User: The target is a carboxymuconolactone decarboxylase family protein from Burkholderiaceae, possibly a single domain of it, and the binder is an antibody Fv.

Target: MRPRLAPRDRSLVTVSALVANGQVGQIPYHLNRAMDNGLTRDDASEVLTQLAFYAGWPNVFSAMPAFKDVFAKRS

Starting design: VH: QVQLVQSGAEVKKPGSSVKVSCKASGGTSKRYATGWVRQAPGQGLEWVGSVFSTPGTANYARKFQGRVTITADKSSNIAYMELTSLRFEDTAVYYCARGDLSEPWYVLFLLLSIMAVWGQGTTVTVSS VL: QSALTQPPSASGSPGQSVTISCTGTYNEIVVYEYVSWYQQHAGKVPKLMIFEVNERPSGVPDRFSGSKSGNTASLTVSGLQAEDEADYYCSSLTYSNGHLVFGGGTKLTVL

Here is the predicted structure of the unmutated complex.
Amino acid sequence: MRPRLAPRDRSLVTVSALVANGQVGQIPYHLNRAMDNGLTRDDASEVLTQLAFYAGWPNVFSAMPAFKDVFAKRS
Amino acid sequence: QVQLVQSGAEVKKPGSSVKVSCKASGGTSKRYATGWVRQAPGQGLEWVGSVFSTPGTANYARKFQGRVTITADKSSNIAYMELTSLRFEDTAVYYCARGDLSEPWYVLFLLLSIMAVWGQGTTVTVSS
Amino acid sequence: QSALTQPPSASGSPGQSVTISCTGTYNEIVVYEYVSWYQQHAGKVPKLMIFEVNERPSGVPDRFSGSKSGNTASLTVSGLQAEDEADYYCSSLTYSNGHLVFGGGTKLTVL
Repeated sequence: MRPRLAPRDRSLVTVSALVANGQVGQIPYHLNRAMDNGLTRDDASEVLTQLAFYAGWPNVFSAMPAFKDVFAKRS
Repeated sequence: QVQLVQSGAEVKKPGSSVKVSCKASGGTSKRYATGWVRQAPGQGLEWVGSVFSTPGTANYARKFQGRVTITADKSSNIAYMELTSLRFEDTAVYYCARGDLSEPWYVLFLLLSIMAVWGQGTTVTVSS
Repeated sequence: QSALTQPPSASGSPGQSVTISCTGTYNEIVVYEYVSWYQQHAGKVPKLMIFEVNERPSGVPDRFSGSKSGNTASLTVSGLQAEDEADYYCSSLTYSNGHLVFGGGTKLTVL
């Protein structure tokens, strides 16, 4: 049985939900999975910017350290 | 590498509107943020608002909400700030500014915290 | 009504160090990880001196440094020179809505 939603897109939805709900502790795992499946740093930056306007600025600012740490370790 | 050139000085009457332009050159990024900052004579720097290329929305200081519209024309690389219902206290130099971000991991809205490139300023004088 | 408060003035003699503070107010919480400092000479456009609390753009001498502790960010100018006489502004983003805010500015005088 194969999922219809590509692994990259599935991980992107998961990361977005974690950010929007303030669930920072799970972000590193799912962001790494998204990036392993082709999500770029530029894509992730746009996701955070989009979420700031639609899911709230506090949740996005709270997610920032996890995003920066993942980006740094993958450089 | 981005250079910002603003439109010329304006003299306006109270109650009228002004639209200041800011043309960017030397940059090709589709992801940018343009901030607008003003400075009244003898006063400090005051943020007016910003526009983000993605999602294309603007964010405005509470003081200007309802009187300011900030837009960007991606095809011409020109950003605009329009301020309506002008008052004497709106007399100021209006700057546009952008972050000069060489690092790809910065989130777009953080560009407002690193405004390294400034336009030359546009003097708007509100006088009867 | 800024979320950031600076002393209106500071002064020092050539060769000394001067520290300018930038303190959060009750009006709004800012994201202190993203404090920047701007220098403005009379009649000139602002120039970015420090970003991300303590990072220097290329071309800014290392005698300009930044730090933070609690709700206060600081700019330190060491080895003070006559050309350092200018207005200095801190800035950051408000936590609740991502608005850019500037401190009121500090006029640095070199004696």

How does the antibody sit?

Advisor: All structures and binding outcomes here are model predictions, not measurements. H: and L: mark the heavy and light chains, each numbered sequentially, and unprefixed residues belong to the target.

The antibody covers a helical surface. In CDR-H3, H:F109 lies among L48, T49, A52, W57, V60, F61 and M64, while H:W105 reaches F71. CDR-H2 meets E46 and F53, and the light chain gathers around F61. H:R31 forms salt bridges with D42 and E46, as L:E52 does with K68. Each round is compared with the reference, the best design so far.

User: The first round is L:E52Q. What happens?

Advisor: It ranks about level with the reference. This CDR-L2 glutamate pairs with K68, whereas neutral glutamine finds no lasting contact. That salt bridge seems to contribute little.

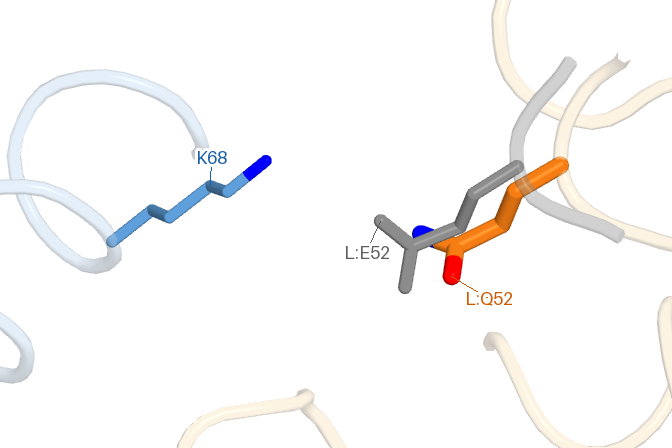
L:E52Q beside target K68, with the old side chain gray, the new one orange and target residues blue. Each close-up shows one of several predicted models, with close polar atoms joined by dashes; the text goes by what most predictions agree on, which may be fewer bonds.

User: What about H:R31K?

Advisor: Predicted binding is essentially unchanged. Lysine at this CDR-H1 position still touches D42 and E46, but keeps a salt bridge only with E46. Arginine's broader charged group can span both acids, though a simpler positive charge appears sufficient.

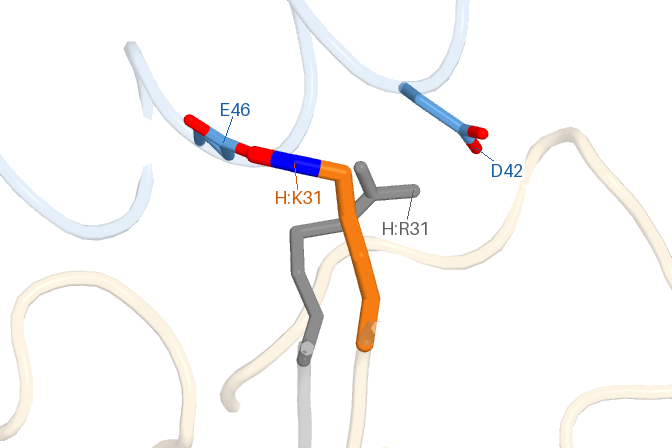
H:R31K with target D42 and E46.

User: And L:N97M?

Advisor: The calculation has no real preference. This CDR-L3 position makes a backbone hydrogen bond to W57 with either residue, and methionine adds no other contact.

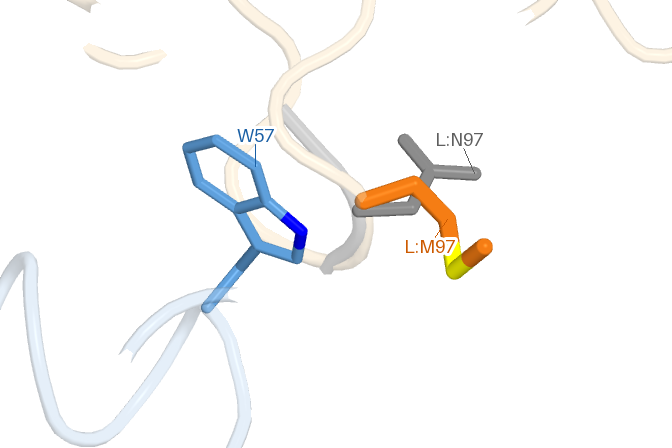
L:N97M near target W57.

User: How does H:L108N fare?

Advisor: It ranks about the same. The CDR-H3 leucine rests against T49; asparagine gives that up, and a backbone hydrogen bond to S45 appears. In this pose, the two interactions may roughly offset each other.

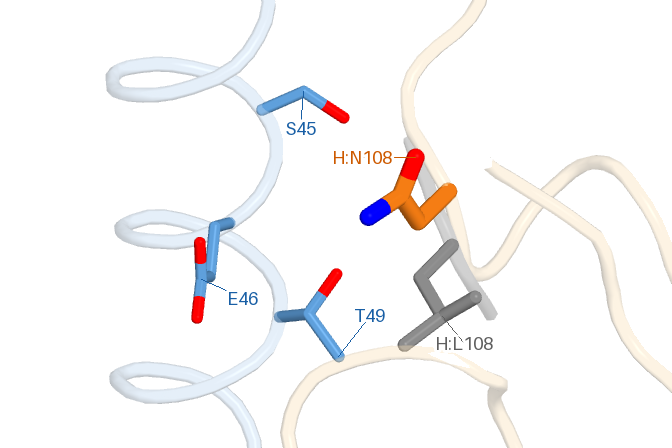
H:L108N with target S45, E46 and T49.

User: What does H:P104E do?

Advisor: It is computed to be neutral. Proline in CDR-H3 only grazes R41 and D42, and glutamate holds no consistent contact, despite the positive R41 nearby. Neighboring H:W105 gains contacts with R41 and S45, without evident benefit.

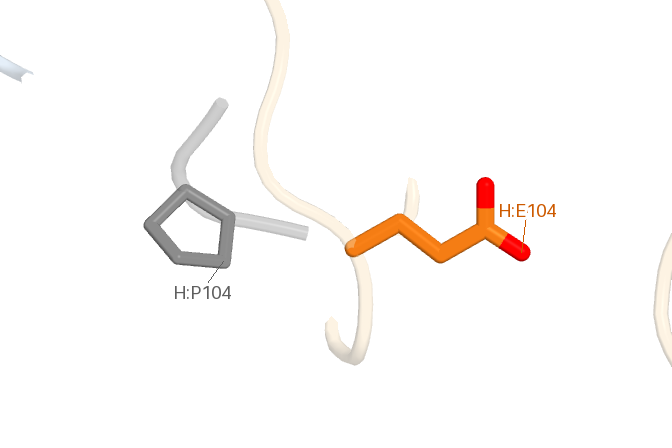
H:P104E, with the old binder overlaid on the new pose and no target residue near enough to draw.

User: And H:W105Y?

Advisor: It is about as likely to bind, by the model. Tyrosine preserves tryptophan's contact with F71, reaches A72 and S75, and hydrogen-bonds to S75. Either aromatic ring seems adequate, and the extra contacts at the end of the target chain may be too peripheral to matter.

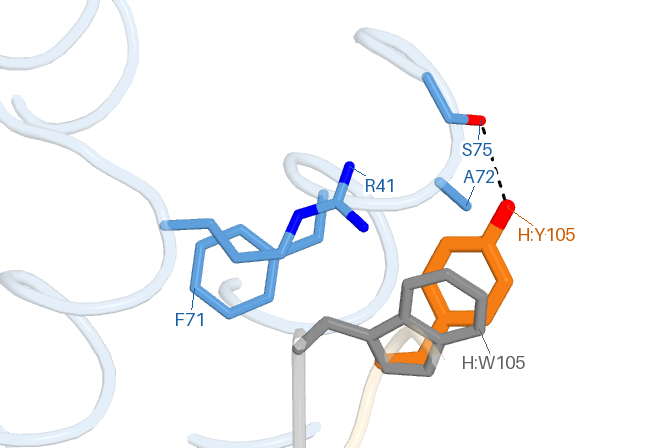
H:W105Y with target R41, F71, A72 and S75.

User: What comes of H:T54R?

Advisor: The ranking hardly moves. The CDR-H2 threonine touches E46; arginine does too, adding salt bridges with D43 and E46. The charge suits this acidic patch, but the cost of shedding water and immobilizing a long side chain may cancel the gain.

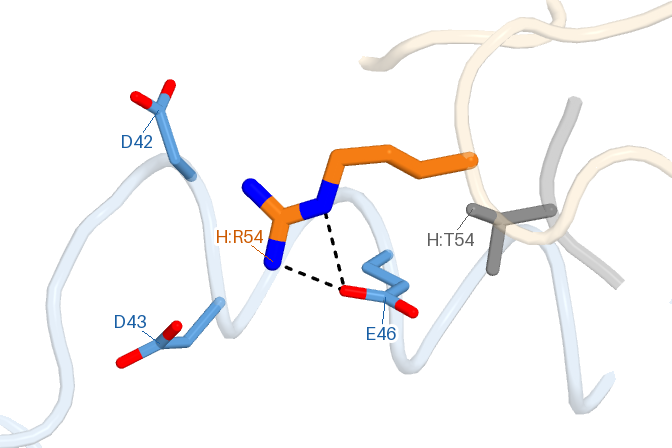
H:T54R with target D42, D43 and E46.

User: How about L:N97W?

Advisor: Predicted binding stays much the same. The backbone hydrogen bond to W57 persists, and the large indole ring picks up nothing further on the target.

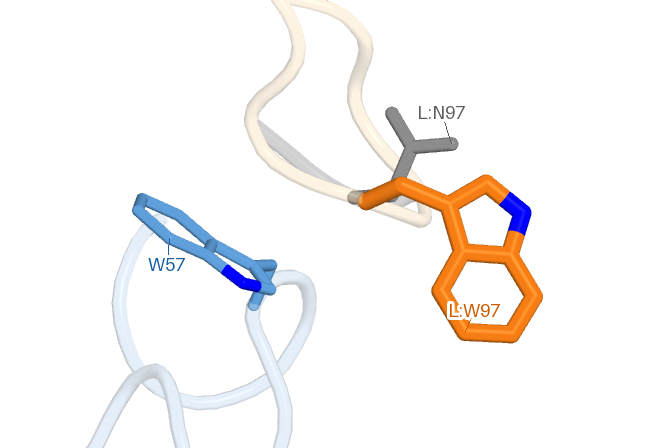
L:N97W near target W57.

User: And L:T94L?

Advisor: The calculation treats it as a tie. Threonine and leucine alike only brush F61 from CDR-L3, so the added hydrophobic bulk apparently goes unused. Elsewhere, H:P104 gains a backbone hydrogen bond to R41.

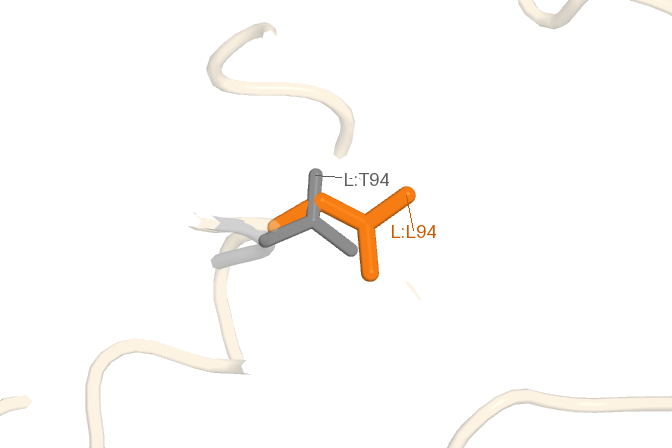
L:T94L, with no target residue near enough to draw.

User: What happens with H:P55V?

Advisor: It ranks alongside the reference. Proline in CDR-H2 skims T49 and Q50, while valine settles against T49. That modest nonpolar contact seems too small to matter.

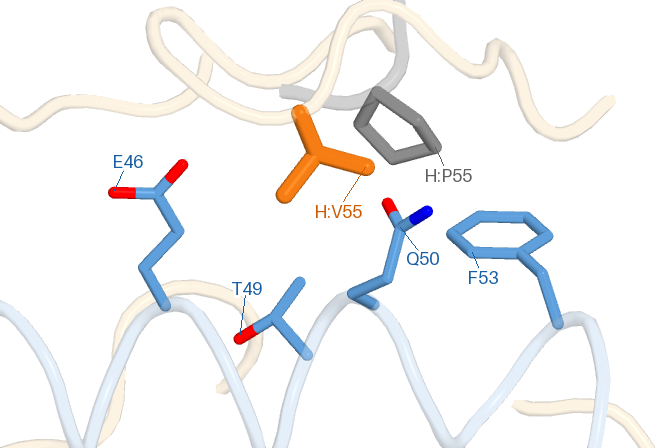
H:P55V with target E46, T49, Q50 and F53.

User: And L:N97F?

Advisor: This is computed to be neutral. The backbone hydrogen bond to W57 survives, as it does with methionine and tryptophan, suggesting that the side chain matters little here. None of the edits so far is kept, so the starting design remains the reference.

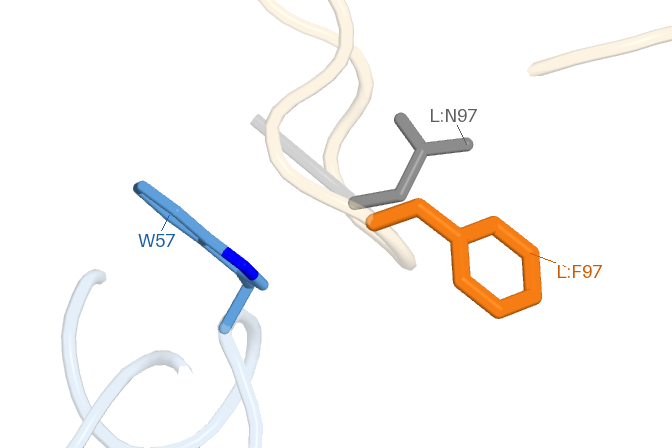
L:N97F near target W57.

User: What does L:Y95F do?

Advisor: It is predicted to bind more tightly and becomes the reference. The CDR-L3 ring stays against P58 and F61, while removing the hydroxyl eliminates the hydrogen bond to S62. The ring's nonpolar contact is probably what counts, and that bond may not repay the cost of pulling the hydroxyl out of water.

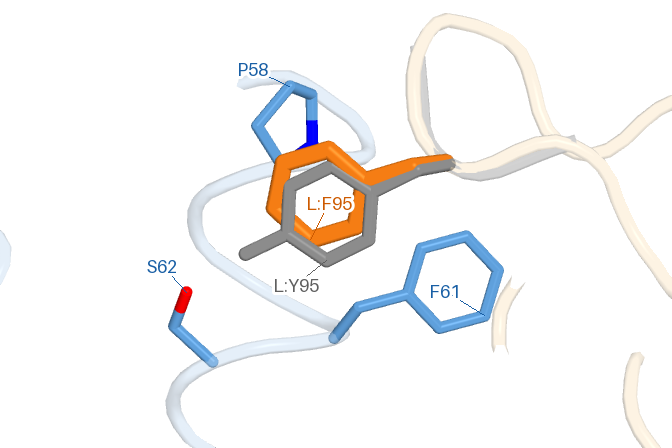
L:Y95F with target P58, F61 and S62.

User: How does H:T57K fare on that background?

Advisor: It is favored by the calculation, so the reference now carries L:Y95F/H:T57K. Threonine in CDR-H2 touches F53, and the longer lysine reaches Y54 as well. No salt bridge appears; the benefit plausibly comes from laying lysine's hydrocarbon stem along the aromatic rings.

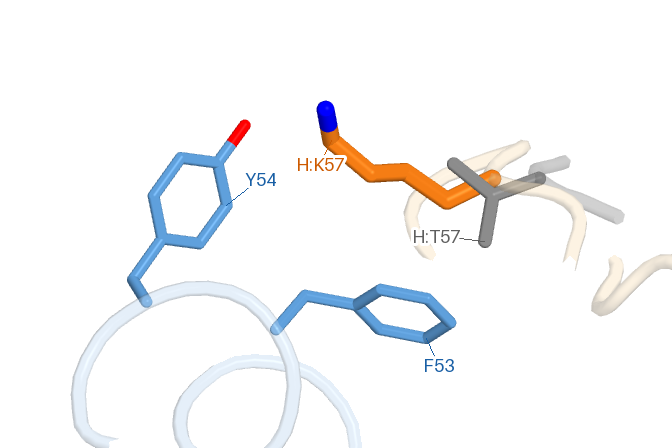
H:T57K with target F53 and Y54.

User: What about H:F109Y?

Advisor: It ranks better and is carried forward. In the reference, phenylalanine contacts T49, W57, V60 and F61. Tyrosine has no stable target contact, and the antibody shifts position. H:N59 now meets F53, and H:L108 moves from T49 to M64 and K68. H:Y106 loses its backbone hydrogen bond to S45, and H:L110 leaves M64.

The hydroxyl may fit poorly in the largely nonpolar site, prompting a different arrangement. The gain seems to belong to that whole arrangement, since tyrosine's own contacts cannot explain it.

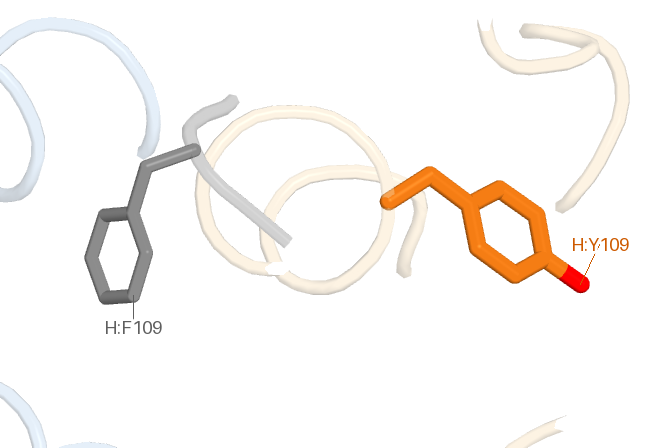
H:F109Y, with the old binder overlaid on the new pose and no target residue near enough to draw.

User: And H:L108I?

Advisor: It is predicted to bind more weakly and is dropped. Leucine now lies against M64 and K68, and isoleucine maintains neither contact. H:V107 also loses S45, and H:L111 loses L48 and T49. Isoleucine branches closer to the backbone, which may disturb this stretch of CDR-H3. Asparagine is tolerated here in the earlier pose, so the sensitivity may be specific to this pose or this shape.

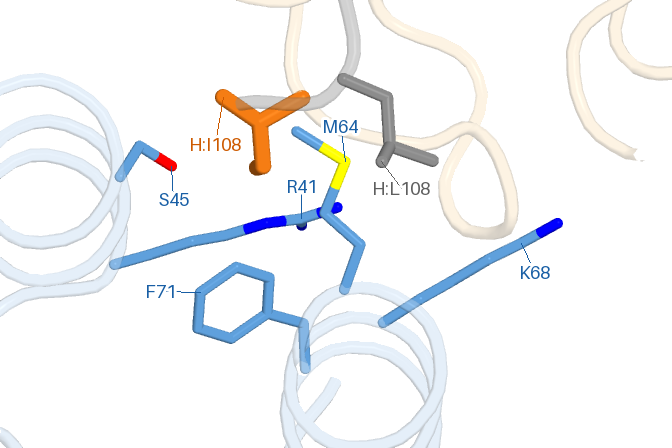
H:L108I with target R41, S45, M64, K68 and F71.

User: What happens with H:V107A?

Advisor: It ranks about the same, and the reference stays. Valine leans on S45, while the smaller alanine has a backbone hydrogen bond to it instead. Valine's bulk appears dispensable in this pose.

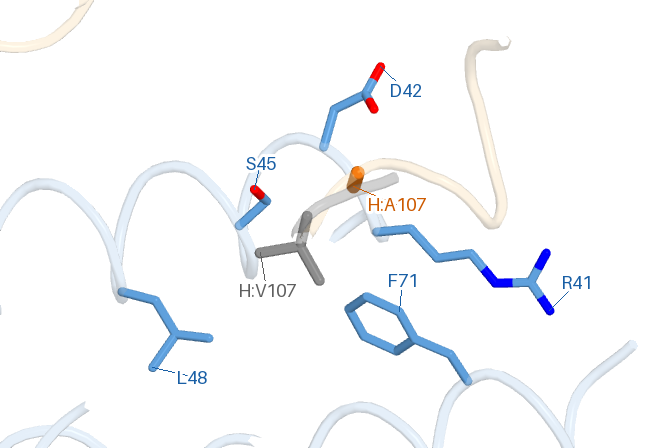
H:V107A with target R41, D42, S45, L48 and F71.

User: Which design is best overall?

Advisor: The one carrying L:Y95F/H:T57K/H:F109Y. It ranks far better than the start, and the model is confident in its interface.

Final design: VH: QVQLVQSGAEVKKPGSSVKVSCKASGGTSKRYATGWVRQAPGQGLEWVGSVFSTPGKANYARKFQGRVTITADKSSNIAYMELTSLRFEDTAVYYCARGDLSEPWYVLYLLLSIMAVWGQGTTVTVSS VL: QSALTQPPSASGSPGQSVTISCTGTYNEIVVYEYVSWYQQHAGKVPKLMIFEVNERPSGVPDRFSGSKSGNTASLTVSGLQAEDEADYYCSSLTFSNGHLVFGGGTKLTVL

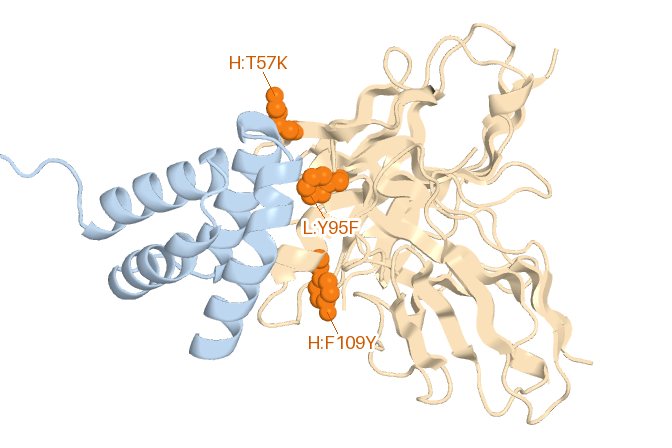
The whole final complex, with the target pale blue, the binder pale orange and side chains that differ from the start as orange spheres.

User: What does this target want from a binder?

Advisor: The predictions favor nonpolar coverage of its helical face. In the final pose, H:L111 contacts L48, T49, W57 and M64, while H:L108 meets M64 and K68, and H:L112 and L:Y34 also touch M64. H:F52 covers T49, F53 and W57. L:F95 lies against P58 and F61, with L:V31 and L:L93 alongside on F61. Most of these positions are unedited, so their importance is inferred from contacts.

The calculation prefers a ring without a hydroxyl at L:95, lysine's long reach toward F53 and Y54 at H:57, and tyrosine at H:109 with its accompanying shift. It accepts either positive residue at H:31, facing the acidic patch, and either tryptophan or tyrosine at H:105, beside F71.

The edit to avoid is isoleucine at H:108 in the shifted pose. Extra salt bridges from H:54 and added bulk at L:94 or L:97 bring no predicted gain. The model appears to care more about how the loops fit the hydrophobic surface than about additional polar contacts around it.